Designing a nanobody against Maturase K

The target is Maturase K from Rotaria sp. Silwood1, possibly a single domain of it: MNDKIPFEHKLFNVISEDFPFLEFLRICNHYSPKTKEHSLTLITFPYLTLLDLQDAHDDYAELFLLKKNVHLPRLLNLSVQYKSLITITNNFTNDAMDLNSSKLKSLCVCQPFVSPENFHEYFPLL

The starting nanobody, numbered sequentially along its chain: QVQLVESGGGSVQAGGSLRLSCAASGSIYDIVLMAWFRQAPGKGREGVAVIGGLIAYADAVKGRFTISQDNAKNTLYLQMNSLKPEDTAMYYCAAIGRKDFEINYGGGSRLWYWGQGTQVTVSS

Here is the predicted structure of the unmutated complex.
């Protein structure tokens, strides 16, 4: 089995269609997708509560945590690297409404970091 | 071409355990993901768990089923614990290859290579 192939956006669309009730997803792929083109259909994981991106390429964090790419209405627990957090927030300067972070009850970041003053705008329930 | 052969199905009492195996052969270097699906009588085929550069579980089986793979043996496993009568189904091993992503733009069951299935029956 080949685990060196990047996951393209369309793979996650297939997963969402064939596994519509996923509650848990961990991504371990370290290879950046060749394209970041959105599909014609917004990808939705309506029951996903735990998303683990600790071992994923930063591009997968960007894919899943931007509302324009993936709809995650029940996401409660997120695990990411600090650098992914910086990337998806544009160093905490972007619009927090663009992110799938408003309902998070748990955020695990392995690296120590100093919370910015506007942290609660992105993670209001922490 | 990828060939998938399931084994380990059978009948058990509720609360019991089974371990399903799926031996992969052929063009296995091209496999990107492997998964277990199940189909109960009169119902559609549904995804149960998937593994590769990701791991994911359906809500109905999370905490009870464990998907794993042994790349040295080219074998996919499903450890099924705390079985319930609603787990009764034909269980299918499935795989997606690299070429299927690069060529096919559609989703759905046509992207997967399928095994023949193994029956799991859980009695009350």
């Amino acid at each position: 089995m080949n685990d060196k192939i990047p996951f393209e956006h369309k793979l996650f669309n297939v997963i969402s269609e064939d596994f519509p009730f996923l509650e848990f997803l961990r991504i371990c792929n370290h290879y950046s997708p060749k394209t970041k083109e959105h599909s014609l259909t917004l990808i939705t994981f309506p029951y996903l509560t735990l998303l683990d991106l600790q071992d994923a390429h930063d591009d997968y964090a960007e894919l899943f945590l931007l509302k324009k790419n993936v709809h995650l209405p029940r996401l409660l627990n997120l695990s990411v690297q600090y650098k992914s957090l910086i990337t998806i927030t544009n160093n905490f300067t972007n619009d927090a409404m663009d992110l799938n972070s408003s309902k998070l009850k748990s955020l695990c970041v392995c690296q120590p970091f100093v919370s910015p003053e506007n942290f609660h705008e992105y993670f209001p329930l922490l | 071409q990828v060939q998938l052969v399931e084994s380990g199905g059978g009948s058990v009492q509720a609360g019991g355990s089974l371990r399903l195996s799926c031996a992969a052969s052929g063009s296995i270097y091209d496999i990107v993901l492997m998964a277990w699906f199940r189909q109960a009588p009169g119902k559609g085929r549904e995804g149960v768990a998937v593994i590769g550069g990701l791991i994911a579980y359906a809500d109905a089986v999370k905490g009870r089923f464990t998907i794993s793979q042994d790349n040295a043996k080219n074998t996919l496993y499903l450890q099924m614990n705390s079985l319930k009568p609603e787990d009764t189904a034909m269980y299918y091993c499935a795989a997606i290859g690299r070429k299927d992503f690069e060529i096919n733009y559609g989703g759905g069951s046509r992207l997967w290579y399928w095994g023949q299935g193994t029956q799991v029956t859980v009695s009350s």

The structures and binding effects described here all come from prediction, not from measurement.

We begin with L33Y/A35V/Y105F. In the binder's CDR1, L33 packs against target F7 and L11, and A35 grazes target F19. In CDR3, Y105 grazes target K10. Computed binding goes down sharply, and the model cannot place the binder reliably. The larger CDR1 side chains may crowd the interface, but we cannot single out one swap. The starting design remains our baseline.

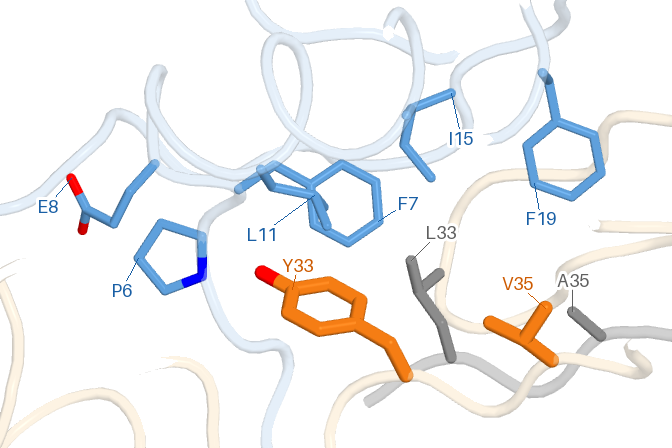
L33Y and A35V near target F7, L11, I15 and F19, with old side chains in gray, new ones in orange and target residues in blue. Throughout, dashed lines are the polar contacts of just the one model drawn; some don't hold up in repeat predictions, and the text doesn't count them.

Next comes G53K in CDR2, where the glycine makes backbone hydrogen bonds with target C28 and N29. Computed binding goes up. The lysine keeps those bonds and rests against both residues, as well as target D3 and F7. A long side chain probably fills space that glycine left empty. This becomes the baseline.

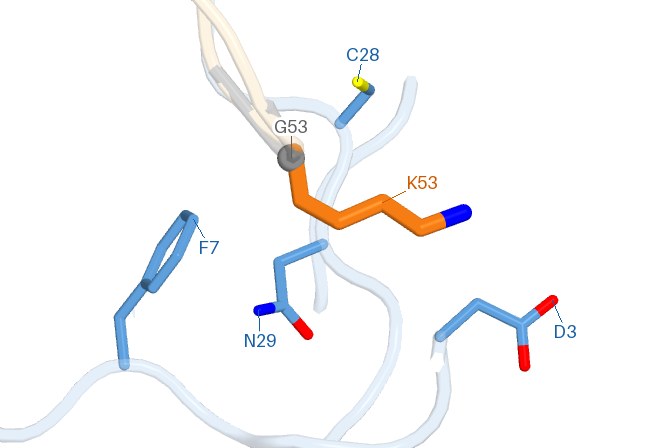
G53K with target D3, F7, C28 and N29.

Now take L54E/I103R. Binder L54, in CDR2, nestles against target F7, L25 and I27, while I103 in CDR3 has no lasting contact. The pair is expected to hurt badly, and no dependable pose emerges. Burying a charge among hydrophobic side chains is costly, so L54E is the likelier cause, though it is not tested alone.

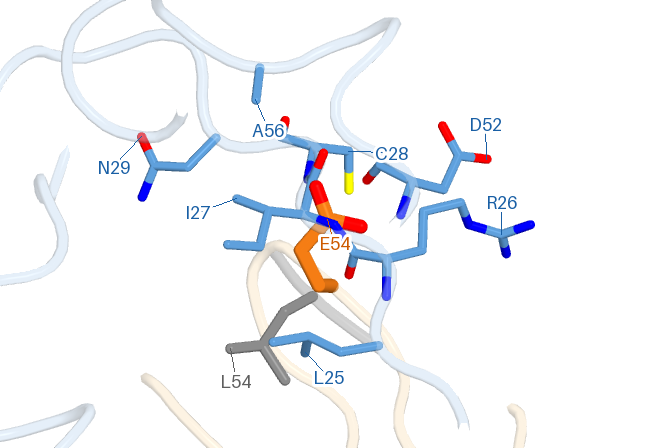
L54E, with the variant laid onto the earlier pose, near target L25, I27 and N29.

In L33T/F101Y, the binder's leucine starts against target F7, L11 and I15, and its CDR3 phenylalanine against target K10 and L11. Computed binding falls a long way. Y101 finds hydrogen bonds to the backbone of target P6 and E8, but T33 only brushes target L11. The new polar contacts may be poor payment for lost hydrophobic packing on the helix.

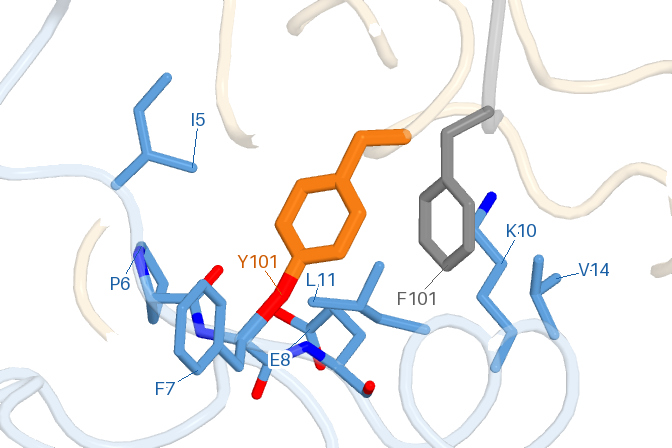
F101Y with target P6, F7, E8, K10 and L11.

E102L changes a CDR3 glutamate that only skims target K10. This swap is expected to hurt. The binder adopts a different pose, with L102 against F24 on the target's strand. Perhaps an exposed leucine encourages a competing arrangement, in which its new contact does not make up for the old interface.

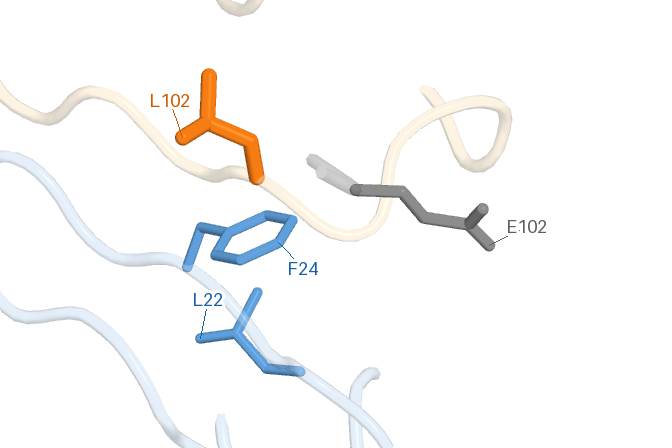
E102L, with the old binder laid onto the new pose, beside target L22 and F24.

We turn to L33F/Y57N. Binder L33 touches target F7, L11 and I15. Y57, in CDR2, lies against target F24 and makes backbone hydrogen bonds with E23 and F24. The result is a large drop in computed binding. N57 keeps the backbone bonds but loses the packing, and F33 no longer meets target I15. Either loss could matter.

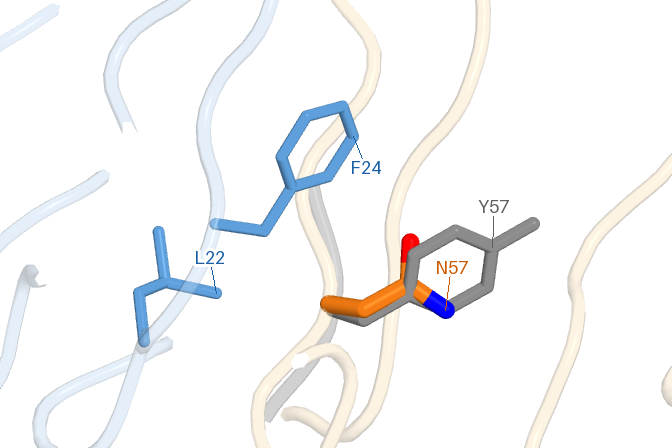
Y57N beside target L22 and F24.

The next round is Y29D/I103N/L111F. Binder Y29, in CDR1, touches target M1. In CDR3, I103 has no steady partner and L111 sits on target V14. Together these swaps are expected to help. D29 makes no lasting contact and N103 just grazes target K4, but F111 spans target K10 and V14. Binder L54 also gains target F12 and I15. Broader coverage of the helix is a plausible reason, though credit stays with the trio. All three join the baseline.

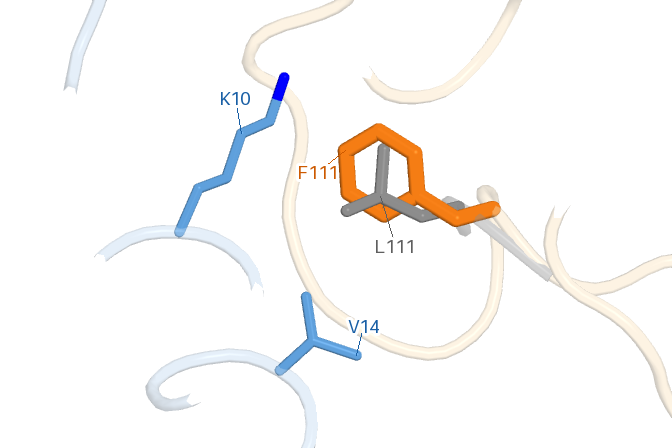
L111F with target K10 and V14.

Consider A56G/G107P. Binder A56, in CDR2, packs against target L22 and L25, and G107 in CDR3 lightly touches target E17. Up goes computed binding. G56 makes only slight contact with target L22, F24 and L25, and P107 still just brushes E17, so the contacts do not explain the gain. Glycine might ease the fit against the strand, or proline might steady CDR3. We carry both forward.

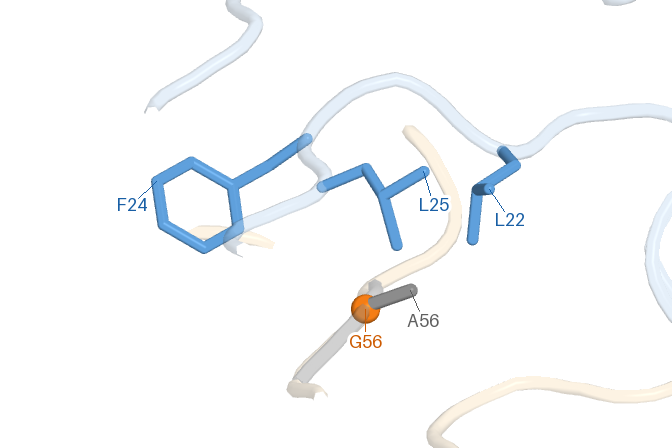
A56G with target L22, F24 and L25.

D59H alters a CDR2 aspartate that makes a backbone hydrogen bond with target F21 and rests against target E23. Computed binding is essentially unchanged. Histidine keeps both contacts and adds a hydrogen bond to E23. That bond may be worth little where water competes for it, and the baseline stands.

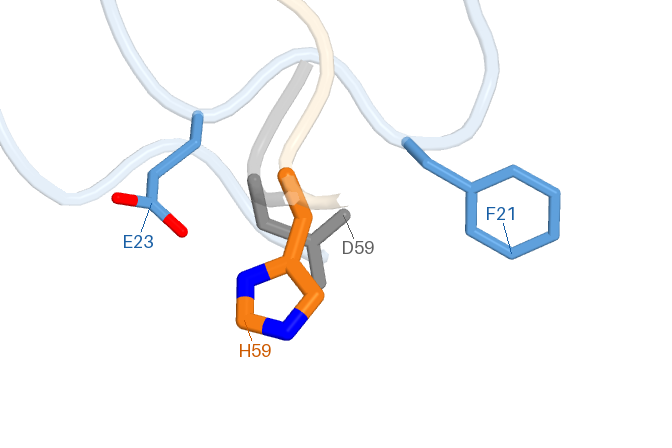
D59H with target F21 and E23.

With L33I/S109A, we change the binder leucine lying on target L11 and I15, and a CDR3 serine that grazes target D18. Computed binding holds level. I33 keeps L11 but not I15, and A109 has no steady contact. A similarly sized aliphatic residue seems acceptable at 33, even with less packing. Neither swap is kept.

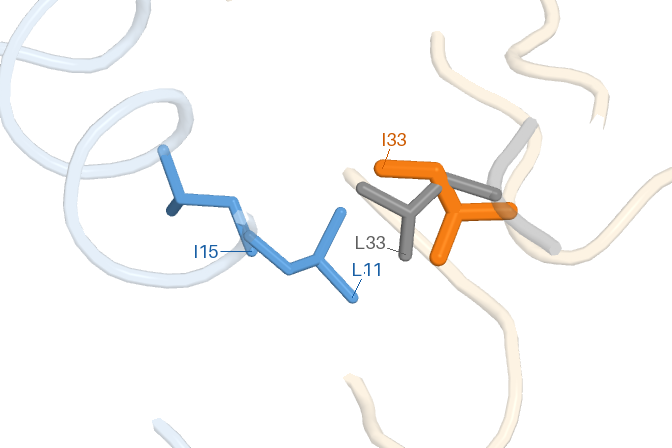
L33I with target L11 and I15.

Then comes D59S/I96L/P107Q. Binder D59 meets target F21 and E23, while in CDR3, I96 skims target V14 and P107 skims target E17. The set is expected neither to help nor to hurt. S59 preserves the backbone bond and hydrogen bonds to E23, L96 reaches target L11, and Q107 loses touch. As with histidine, position 59 seems to contribute mostly through its backbone. We keep the baseline.

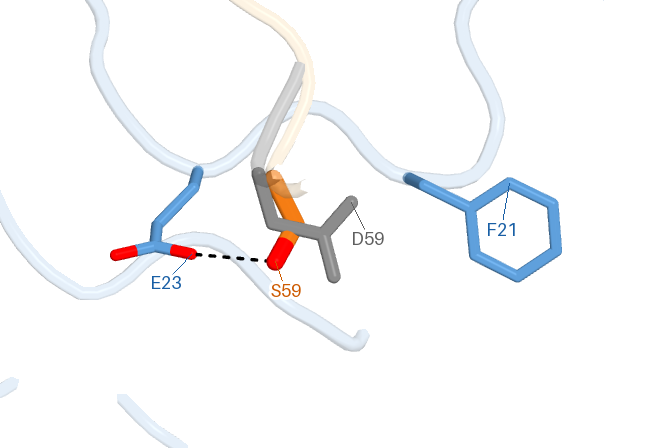
D59S with target F21 and E23.

Y105R replaces a CDR3 tyrosine that has only glancing contact with target N2, D3 and K10. There is no appreciable change in computed binding. The arginine finds no steady partner, which suggests that the baseline depends little on this side chain. The swap is set aside.

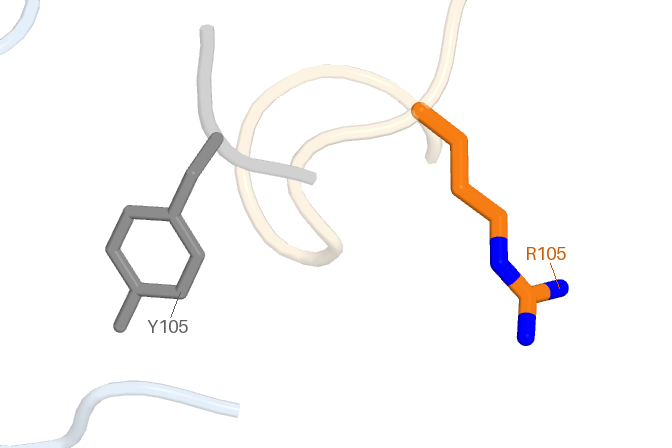
Y105R, with the old binder laid onto the new pose and no target residue close enough to be drawn.

K53E/Y57R changes two CDR2 residues that make backbone bonds to the target, K53 with C28 and N29, and Y57 with E23 and F24. They also pack on target N29 and F24, respectively. Computed binding goes down. Yet E53 forms a salt bridge with target K4, and R57 forms one with target E23 while still touching F24. Binder L33 and L54 both lose target I15, and exposed charge pairs may not compensate for that looser hydrophobic fit.

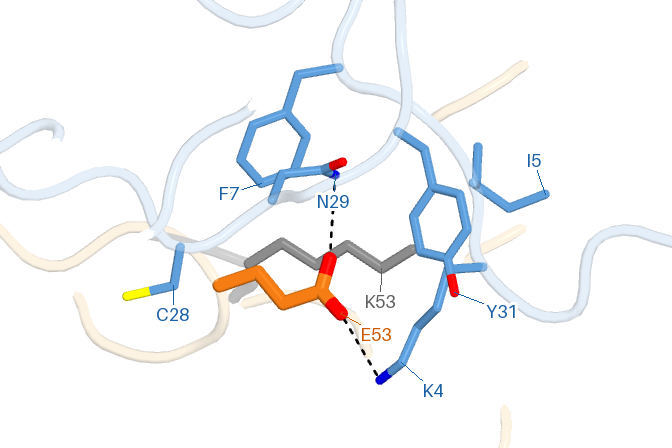
K53E with target K4, F7, C28 and N29.

Now we try A35L/Y57K/Y105F. Binder A35 sits against target F19, Y57 lies along target E23 and F24, and Y105 skims target N2, D3 and K10. This combination is expected to hurt. The pose shifts, with L35 still on F19 and F105 settling on target K10, L11 and V14. K57 keeps its backbone bonds but loses the packing on F24. Extra bulk at 35 or the missing ring at 57 could be responsible.

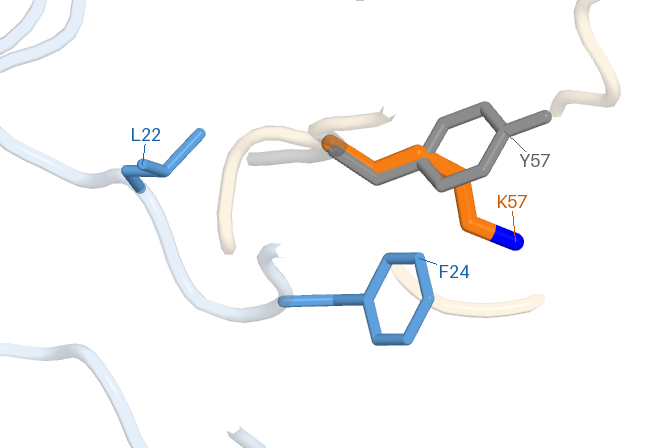
Y57K beside target L22 and F24.

In P107I/F111Y, the binder's proline grazes target E17, and its phenylalanine covers target K10 and V14. Computed binding stays about where it was. I107 has no lasting contact, and Y111 keeps V14 while binder Y105 picks up K10. Either ring appears to serve at 111, and the baseline does not change.

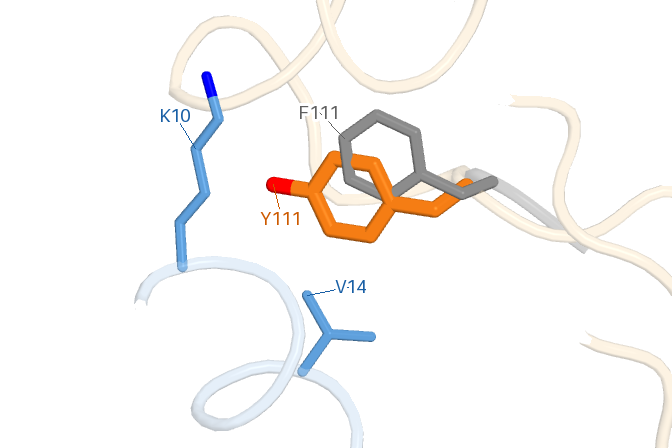
F111Y with target K10 and V14.

A58Y replaces a CDR2 alanine that lightly touches target F21, L22 and E23. Computed binding goes down steeply. The tyrosine packs against target L25, but backbone hydrogen bonds disappear between binder K53 and target N29, binder Y57 and target F24, and binder D59 and target F21. The ring is probably too large, prying CDR2 away from the strand.

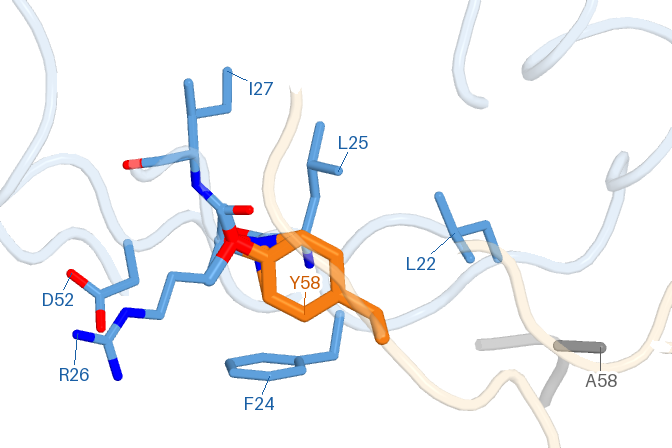
A58Y, with the old binder laid onto the new pose, near target L22, F24, L25 and I27.

Take I55N/P107R. Binder I55, in CDR2, makes a backbone hydrogen bond with target R26, and P107 brushes target E17. These swaps are expected to hurt a great deal. N55 keeps the bond and R107 has no steady contact, but the pose shifts and binder L54 loses target I15 and I27. Since glutamine and isoleucine were tolerated at 107, suspicion falls on N55, as asparagine favors a strand shape less than isoleucine does. An effect of the arginine cannot be excluded.

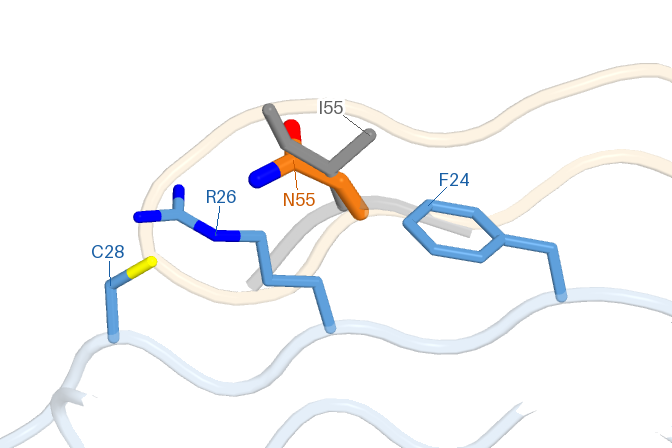
I55N with target F24, R26 and C28.

The best design overall is the baseline reached in round eight. It carries Y29D/G53K/A56G/I103N/G107P/L111F, has a confidently modelled interface, and is predicted to bind far better than the start.

Its sequence: QVQLVESGGGSVQAGGSLRLSCAASGSIDDIVLMAWFRQAPGKGREGVAVIGKLIGYADAVKGRFTISQDNAKNTLYLQMNSLKPEDTAMYYCAAIGRKDFENNYGPGSRFWYWGQGTQVTVSS

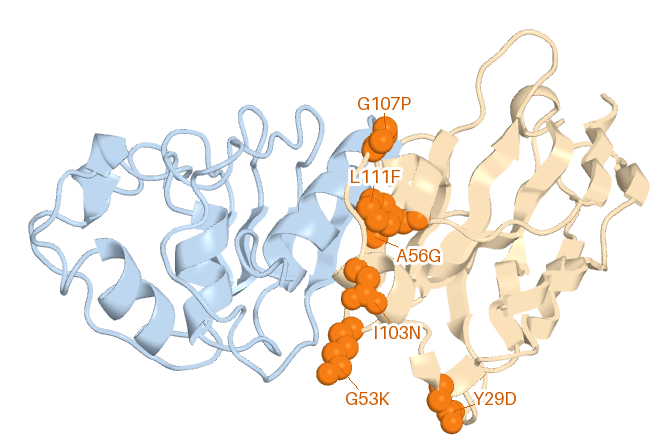
The whole final complex, with the target in pale blue, the binder in pale orange and side chains that differ from the start as orange spheres.

So what does this target want? First, the predictions favor a CDR2 that runs closely along target F21 to N29, with backbone hydrogen bonds from binder positions 53, 55, 57 and 59. They favor lysine over glycine at 53 and a small residue at 58. Hydrophobic L54, I55, G56 and aromatic Y57 also belong to the best arrangement, although their swaps were all tested in combinations.

Second, they favor hydrophobic cover for the target's helix and neighboring F19. Binder L33, or isoleucine in its place, meets target L11, and binder L54 bridges the helix and strand. The binder's F101, an aromatic ring at 111, and W112 gather around target V14, while its A35, F37, V50 and W112 surround target F19. Binder G47 and W112 add hydrogen bonds to target D18.

The side chains at binder positions 59, 105 and 107 appear to allow more freedom. The predictions argue against bulk at 58 and leucine at 102 and, less directly, against a charge at 54, asparagine at 55, and aromatic residues or threonine at 33. Extra salt bridges and hydrogen bonds bring no predicted gain in the variants that add them at 53, 57 and 59, so preserve the backbone pairing and hydrophobic fit first.